# Tuning a minibinder against a hemerythrin-like protein

The target is a hemerythrin-like domain-containing protein from Rhizobiaceae: MDHLALIEEHLAAAERHVADGERHVAHQREIVAKLEGNGSDTATARQLLSTFEEALAWHIADRDRLIREKLDAIR

The starting minibinder has 73 residues: SSSSLPVLAALPAKSREEAEKKAEEVKKWQADDPDNHVGIMQDKDGVWRSVFATGLSEEEKEALRENGVEFVN

The site is a helical surface where the target's nonpolar Ile31, Leu48 and Phe52 lie among polar residues such as His24, His27, Gln28, Thr44 and Gln47. Every structure and effect here comes from comparing computer predictions, not from measurement.

Swaps always name binder residues. Each round modifies the baseline, the best design so far, and its swaps carry forward only where stated.

## Round 1

Binder Trp29, in helix 1, lies against target Ile31, Leu35, Thr44 and Ala45; binder Phe52, in strand 3, meets target His24 and Phe52. What do Trp29Tyr and Phe52Met do?

Prediction: Computed binding goes down sharply. No reliable binding arrangement emerges, so contacts cannot show which swap is responsible.

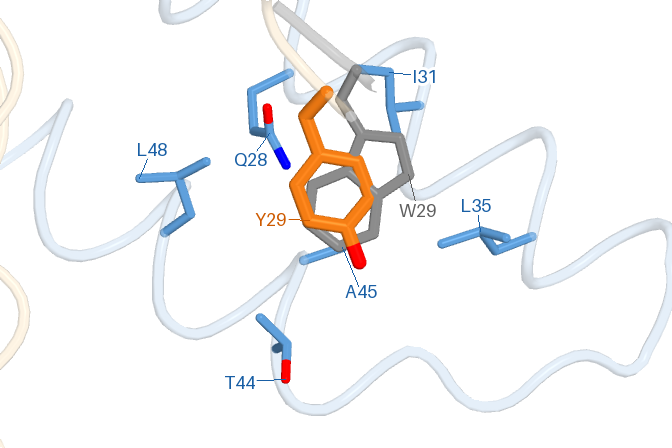
Trp29Tyr, with the old side chain gray, the new one orange, and target residues including Ile31, Leu35 and Thr44 blue. Only one of the repeated predictions is pictured each time, with dashes for its possible hydrogen bonds; only those that persist from model to model count as bonds in the text.

## Round 2

Binder Leu11, in strand 1, touches target Gln47 and Leu48. What if Leu11Phe accompanies Phe52Leu, at the position facing target His24 and Phe52?

Prediction: The pair is predicted to weaken binding greatly, leaving the binder's placement uncertain. Both positions stay hydrophobic, which suggests that shape matters too.

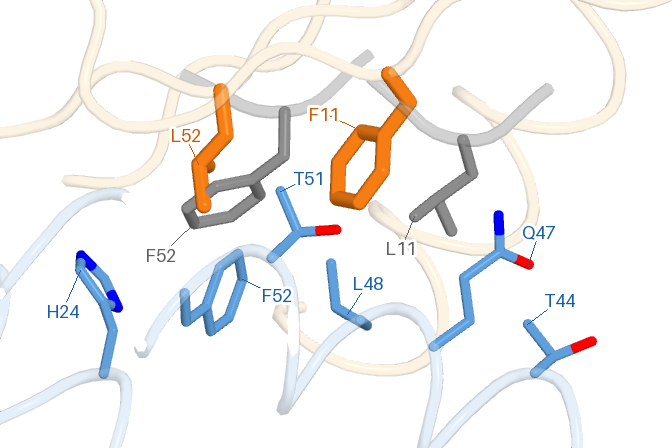
Leu11Phe and Phe52Leu beside target His24, Gln47, Leu48 and Phe52.

## Round 3

Binder Ser1 grazes target His10, while helical Gln30 hydrogen-bonds to target Gln28 and touches target Phe52. How do Ser1Ile and Gln30Leu fare?

Prediction: Predicted binding is reduced. Binder Ile1 finds no steady partner, and Leu30 keeps the nonpolar contact but cannot form the side-chain hydrogen bond. Binder Trp29 also loses its backbone bond to target His27. These missing bonds may explain the decline.

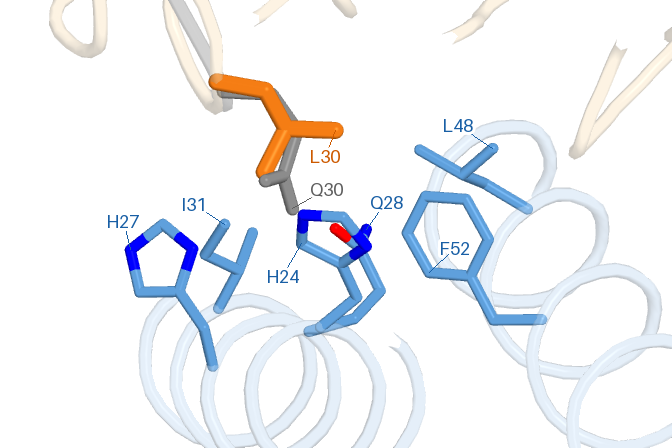
Gln30Leu near target His27, Gln28 and Phe52.

## Round 4

Binder loop residue Val7 has no steady contact; Trp29 covers the patch around target Ile31. What follows from Val7Phe and Trp29Met?

Prediction: These swaps are predicted to stabilize the complex, and both enter the baseline. Binder Met29 retains target Ile31, Thr44 and Ala45, Phe7 has no steady partner, and binder Asp32 gains a hydrogen bond to target His27. Flexible methionine may let the binder resettle, but several contacts also disappear, leaving the cause unclear.

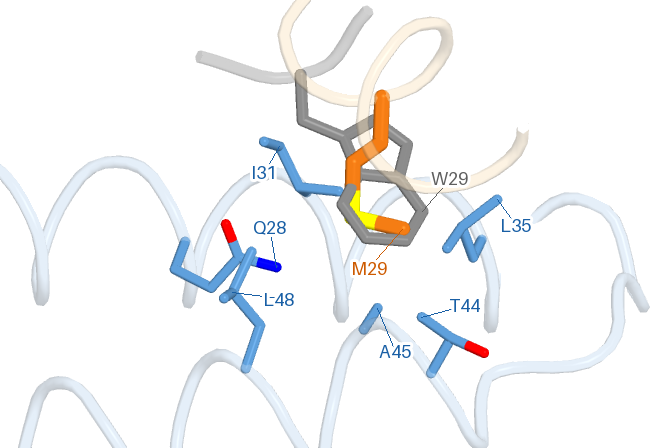
Trp29Met among target Ile31, Leu35, Thr44 and Ala45.

## Round 5

In the binder's loops, Ser2 lacks steady contacts and Thr54 skims target His24; Ala9, in strand 1, touches target Thr51. What about Ser2Pro, Ala9Val and Thr54Ser?

Prediction: Computed binding goes up, and all three are kept. Pro2 meets target Glu9, the larger Val9 reaches target Thr51 and Phe52, and Ser54 hydrogen-bonds to target His24. The binder shifts, bringing its Phe7 against target Asp20, Gly21 and His24. Broader packing probably helps, though no single swap can be credited.

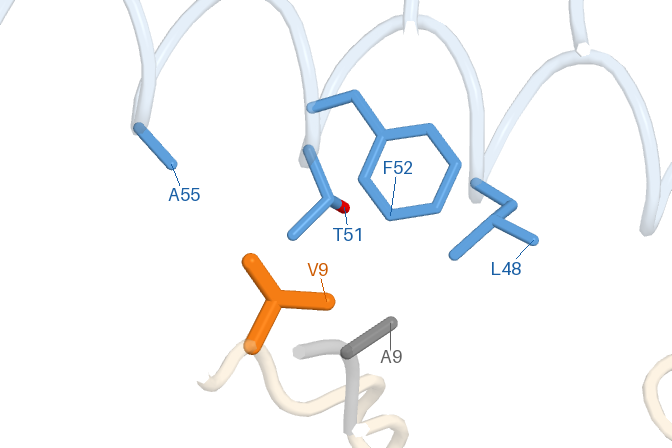
Ala9Val facing target Leu48, Thr51, Phe52 and Ala55.

## Round 6

Binder Phe7 now nestles among target Asp20, Gly21, His24, Phe52, Ala55 and His59. Binder Glu25, in helix 1, hydrogen-bonds to target Thr44, and binder Phe52 meets target His24 and Phe52. What do Phe7Ala, Glu25Asp and Phe52Leu bring?

Prediction: This variant is expected to be a much weaker binder. Ala7 loses the ring's contacts, the shorter Asp25 hardly reaches target Thr44, and Leu52 trades target His24 for Leu48. Smaller side chains plausibly leave gaps.

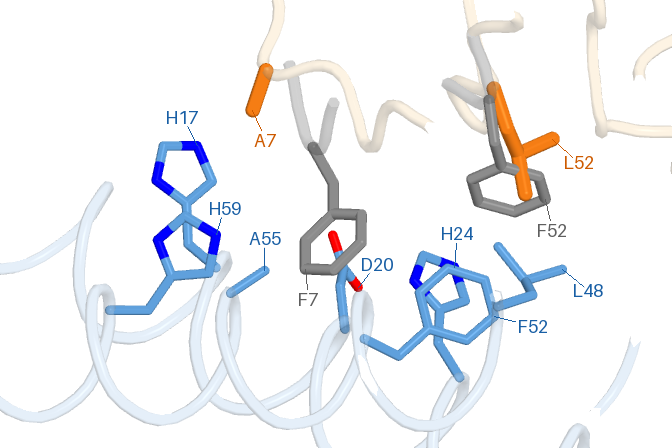
Phe7Ala and Phe52Leu near target Asp20, His24, Leu48, Phe52 and His59.

## Round 7

Binder Val9 touches target Thr51 and Phe52, Leu11 spans target Gln47, Leu48 and Thr51, and helical Val26 meets target Leu48. How do Val9Leu, Leu11Ala and Val26Gln compare?

Prediction: They are predicted to destabilize the complex severely, and no dependable placement remains. Changes in size and polarity may disrupt the hydrophobic fit around target Leu48.

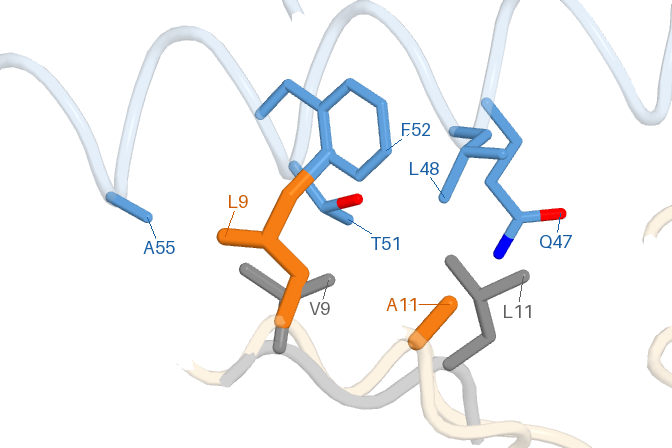
Val9Leu and Leu11Ala beside target Gln47, Leu48, Thr51 and Phe52.

## Round 8

Binder Pro2 touches target Glu9, Met29 covers the target's Ile31 patch, and binder Phe52 meets target His24 and Phe52. What happens with Pro2Gly, Met29Ala and Phe52Ala?

Prediction: Predicted binding is greatly reduced, with the docking unresolved. All three swaps remove nonpolar surface, a likely cause, but their shares cannot be separated.

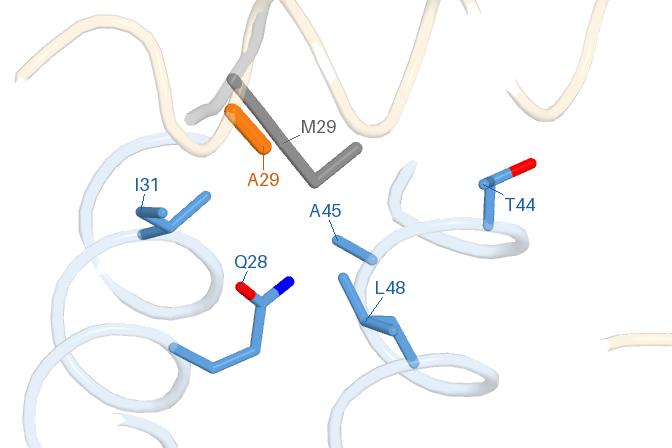
Met29Ala, overlaid on the baseline's pose, near target Ile31, Thr44 and Ala45.

## Round 9

Binder Pro12, in strand 1, brushes target Gln47, and loop residue Asn36 brushes target His24. What results from Pro12Leu and Asn36Leu?

Prediction: Computed binding goes down steeply. Neither leucine gains a firm contact. Binder Leu11 loses target Leu48 and Thr51, while binder Phe52 exchanges target His24 for Leu48. Proline's rigidity may help position its neighbor.

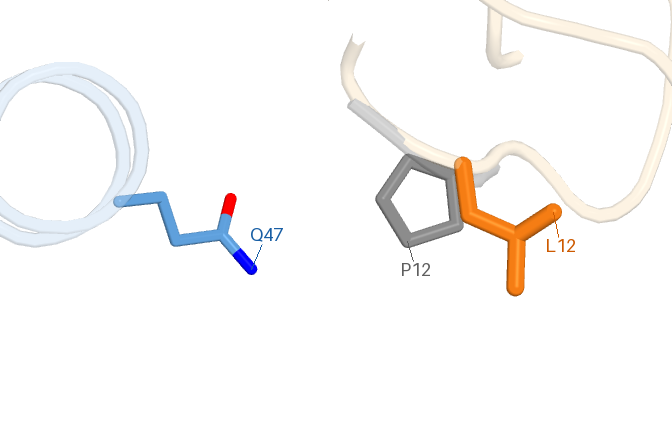
Pro12Leu beside target Gln47.

## Round 10

Binder Leu11 rests on target Gln47, Leu48 and Thr51; helical Lys22 hydrogen-bonds to target Gln47. What do Leu11Asp and Lys22Arg change?

Prediction: A weaker binder is expected. Asp11 hydrogen-bonds to target Thr51 but leaves the other two partners, and Arg22 only grazes target Thr44 and Gln47. Binder Asp33 loses its salt bridge to target Arg23. A carboxylate probably suits the nonpolar target Leu48 poorly.

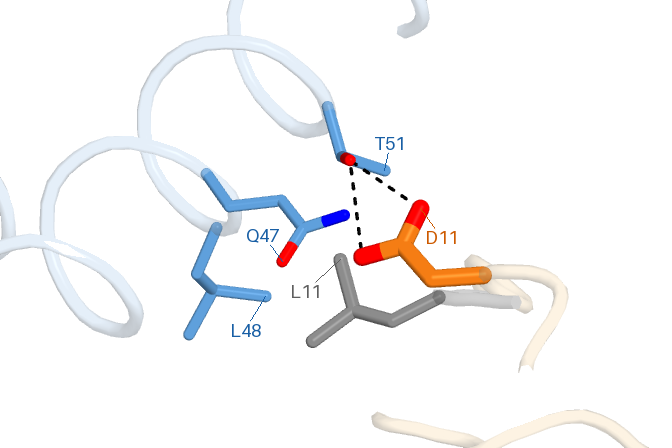
Leu11Asp facing target Gln47, Leu48 and Thr51.

## Round 11

Binder Phe7 sits by target His24, Leu11 covers target Leu48, and loop residue Asp32 hydrogen-bonds to target His27. How do Phe7Trp, Leu11Met and Asp32Tyr perform?

Prediction: Predicted binding is essentially unchanged, so the baseline stays. Trp7 keeps the ring's contacts and adds target His17, hydrogen-bonding to its backbone. Met11 preserves leucine's partners, while Tyr32 leans on target His27 without a hydrogen bond. The salt bridge to target Arg23 disappears, so gains and losses may cancel.

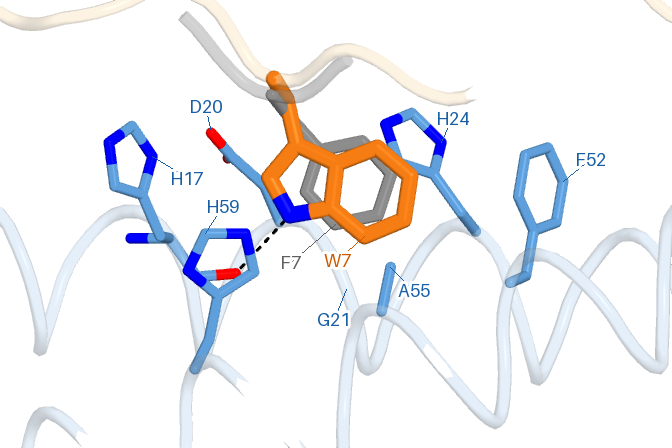
Phe7Trp among target His17, Asp20, His24, Phe52 and His59.

## Round 12

In the binder's opening loop, Ser4 skims target Arg16 and Leu5 makes a backbone hydrogen bond to target His17. Binder Met29 touches target Ile31, Thr44 and Ala45. What about Ser4Ala, Leu5Ile and Met29Glu?

Prediction: The trio is predicted to weaken binding markedly, and its contacts cannot be trusted. Charge beside target Ile31 may be costly, or branched isoleucine may disturb the loop.

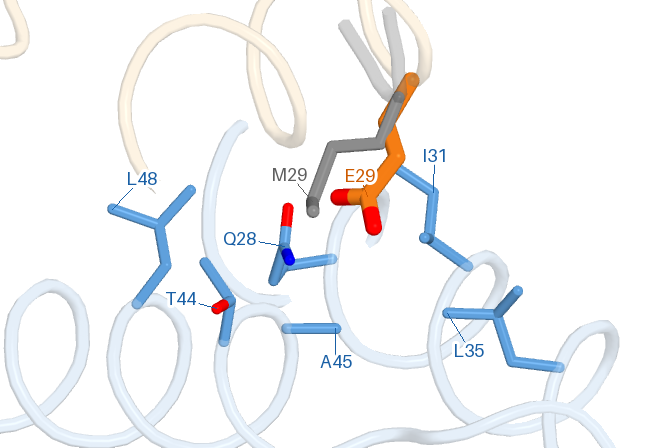
Met29Glu, overlaid on the baseline's pose, near target Ile31, Leu35 and Ala45.

## Round 13

Binder Phe7 and Leu11 lie against target His24 and Leu48, respectively, and loop residue Asp33 pairs with target Arg23. What follows from Phe7Tyr, Leu11Ile and Asp33Ser?

Prediction: A far weaker binder is expected, with no credible docking. A buried hydroxyl, altered branching or the missing charge could each contribute.

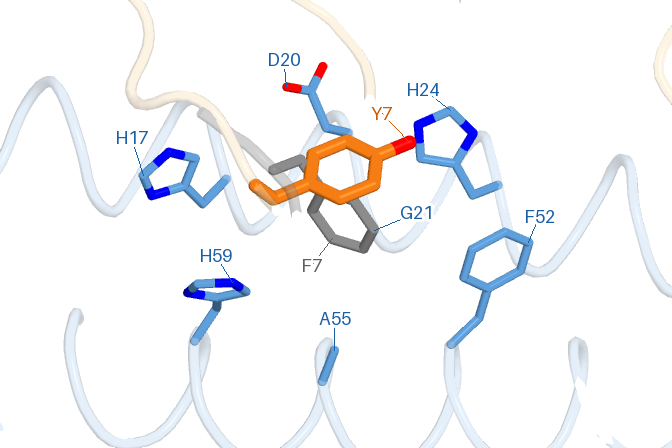
Phe7Tyr, overlaid on the baseline's pose, among target Asp20, His24, Phe52 and His59.

## Round 14

Binder Met29 contacts target Ile31, Thr44 and Ala45, and binder Asp33 forms the salt bridge to target Arg23. What do Met29Ala and Asp33Gln do?

Prediction: Computed binding stays about level, and neither swap is kept. Ala29 retains only target Ile31, which binder Gln30 now also touches, and Gln33 meets target His27. These contacts may compensate, hinting that Met29Ala alone does not explain round 8.

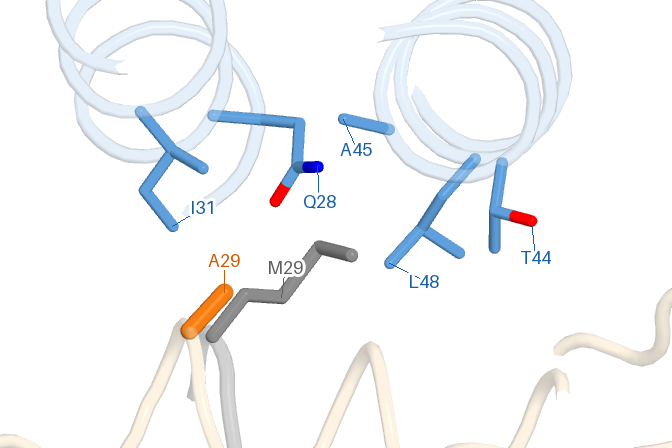
Met29Ala beside target Ile31, Thr44 and Ala45.

## Round 15

Neither binder Arg49, in strand 3, nor binder Leu56, in a loop, steadily touches the target. How do Arg49Lys and Leu56Pro fare?

Prediction: The swaps are predicted to strengthen binding and join the baseline. Neither gains a steady contact, but binder Phe7 now reaches target His17 and Ser54 settles against target His24. The effect seems indirect, perhaps through proline stiffening the loop.

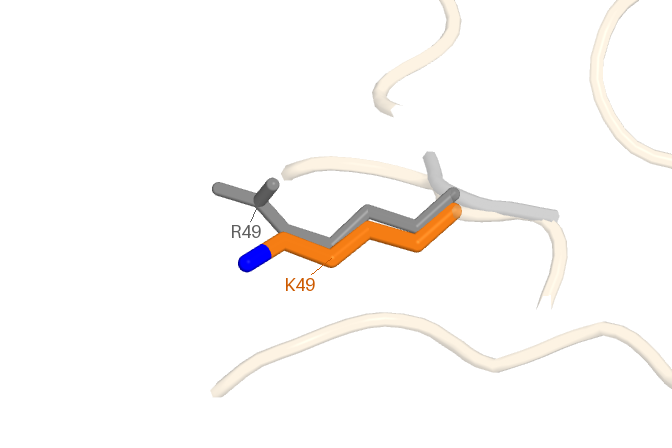
Arg49Lys, with no target residue close enough to draw.

## Round 16

Binder Val9 meets target Thr51 and Phe52, while binder Pro12 and Asn36 graze target Gln47 and His24, respectively. What happens with Val9Thr, Pro12Gln and Asn36Lys?

Prediction: Predicted binding is sharply reduced. Thr9 keeps valine's partners, but Gln12 and Lys36 have no steady ones. Binder Phe7 loses target His17, Leu11 loses target Thr51, and the salt bridge breaks. Added polarity at position 9 may hurt, as may replacing Pro12 and Asn36, echoing round 9.

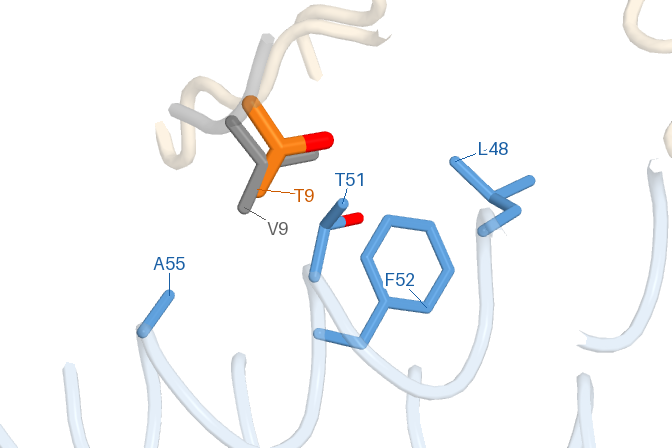
Val9Thr facing target Leu48, Thr51, Phe52 and Ala55.

## What the target wants

The best design, from round 15, is expected to be a much stronger binder than the start. It carries Ser2Pro, Val7Phe, Ala9Val, Trp29Met, Arg49Lys, Thr54Ser and Leu56Pro: SPSSLPFLVALPAKSREEAEKKAEEVKKMQADDPDNHVGIMQDKDGVWKSVFASGPSEEEKEALRENGVEFVN

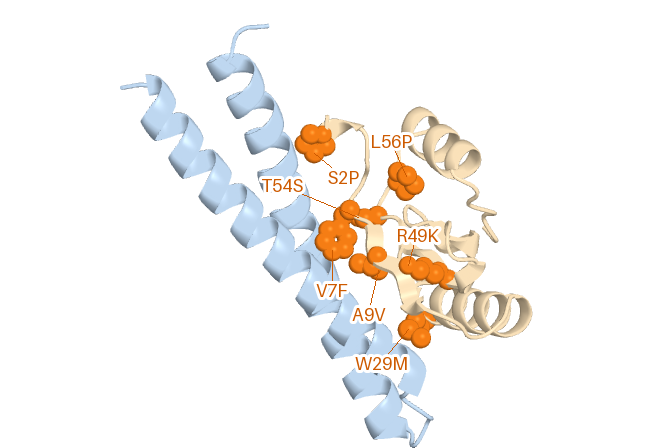
The final complex, with the target pale blue, the binder pale orange and the changed side chains as orange spheres.

The predictions favor a closely fitted hydrophobic center. Binder position 7 suits phenylalanine, or possibly tryptophan, beside target His24 and Phe52. Binder Val9, Leu11, Val26 and Phe52 cover the surface around target Leu48, Thr51 and Phe52, with methionine apparently tolerated at 11. Binder Met29 suits the target's Ile31 patch, although alanine is tolerated alongside Asp33Gln.

Around this center, the favored design uses binder Lys22, Glu25, Gln30, Asp32 and Ser54 for hydrogen bonds, and Asp33 for a seemingly replaceable salt bridge.

The predictions disfavor combinations that remove the rings at binder positions 7 or 52, put acids at 11 or 29, make 30 nonpolar, or replace Pro12 and Asn36. Even the conservative Phe7Tyr and Leu11Ile fare poorly alongside Asp33Ser. Because every round combines swaps, these single-position preferences remain inferences.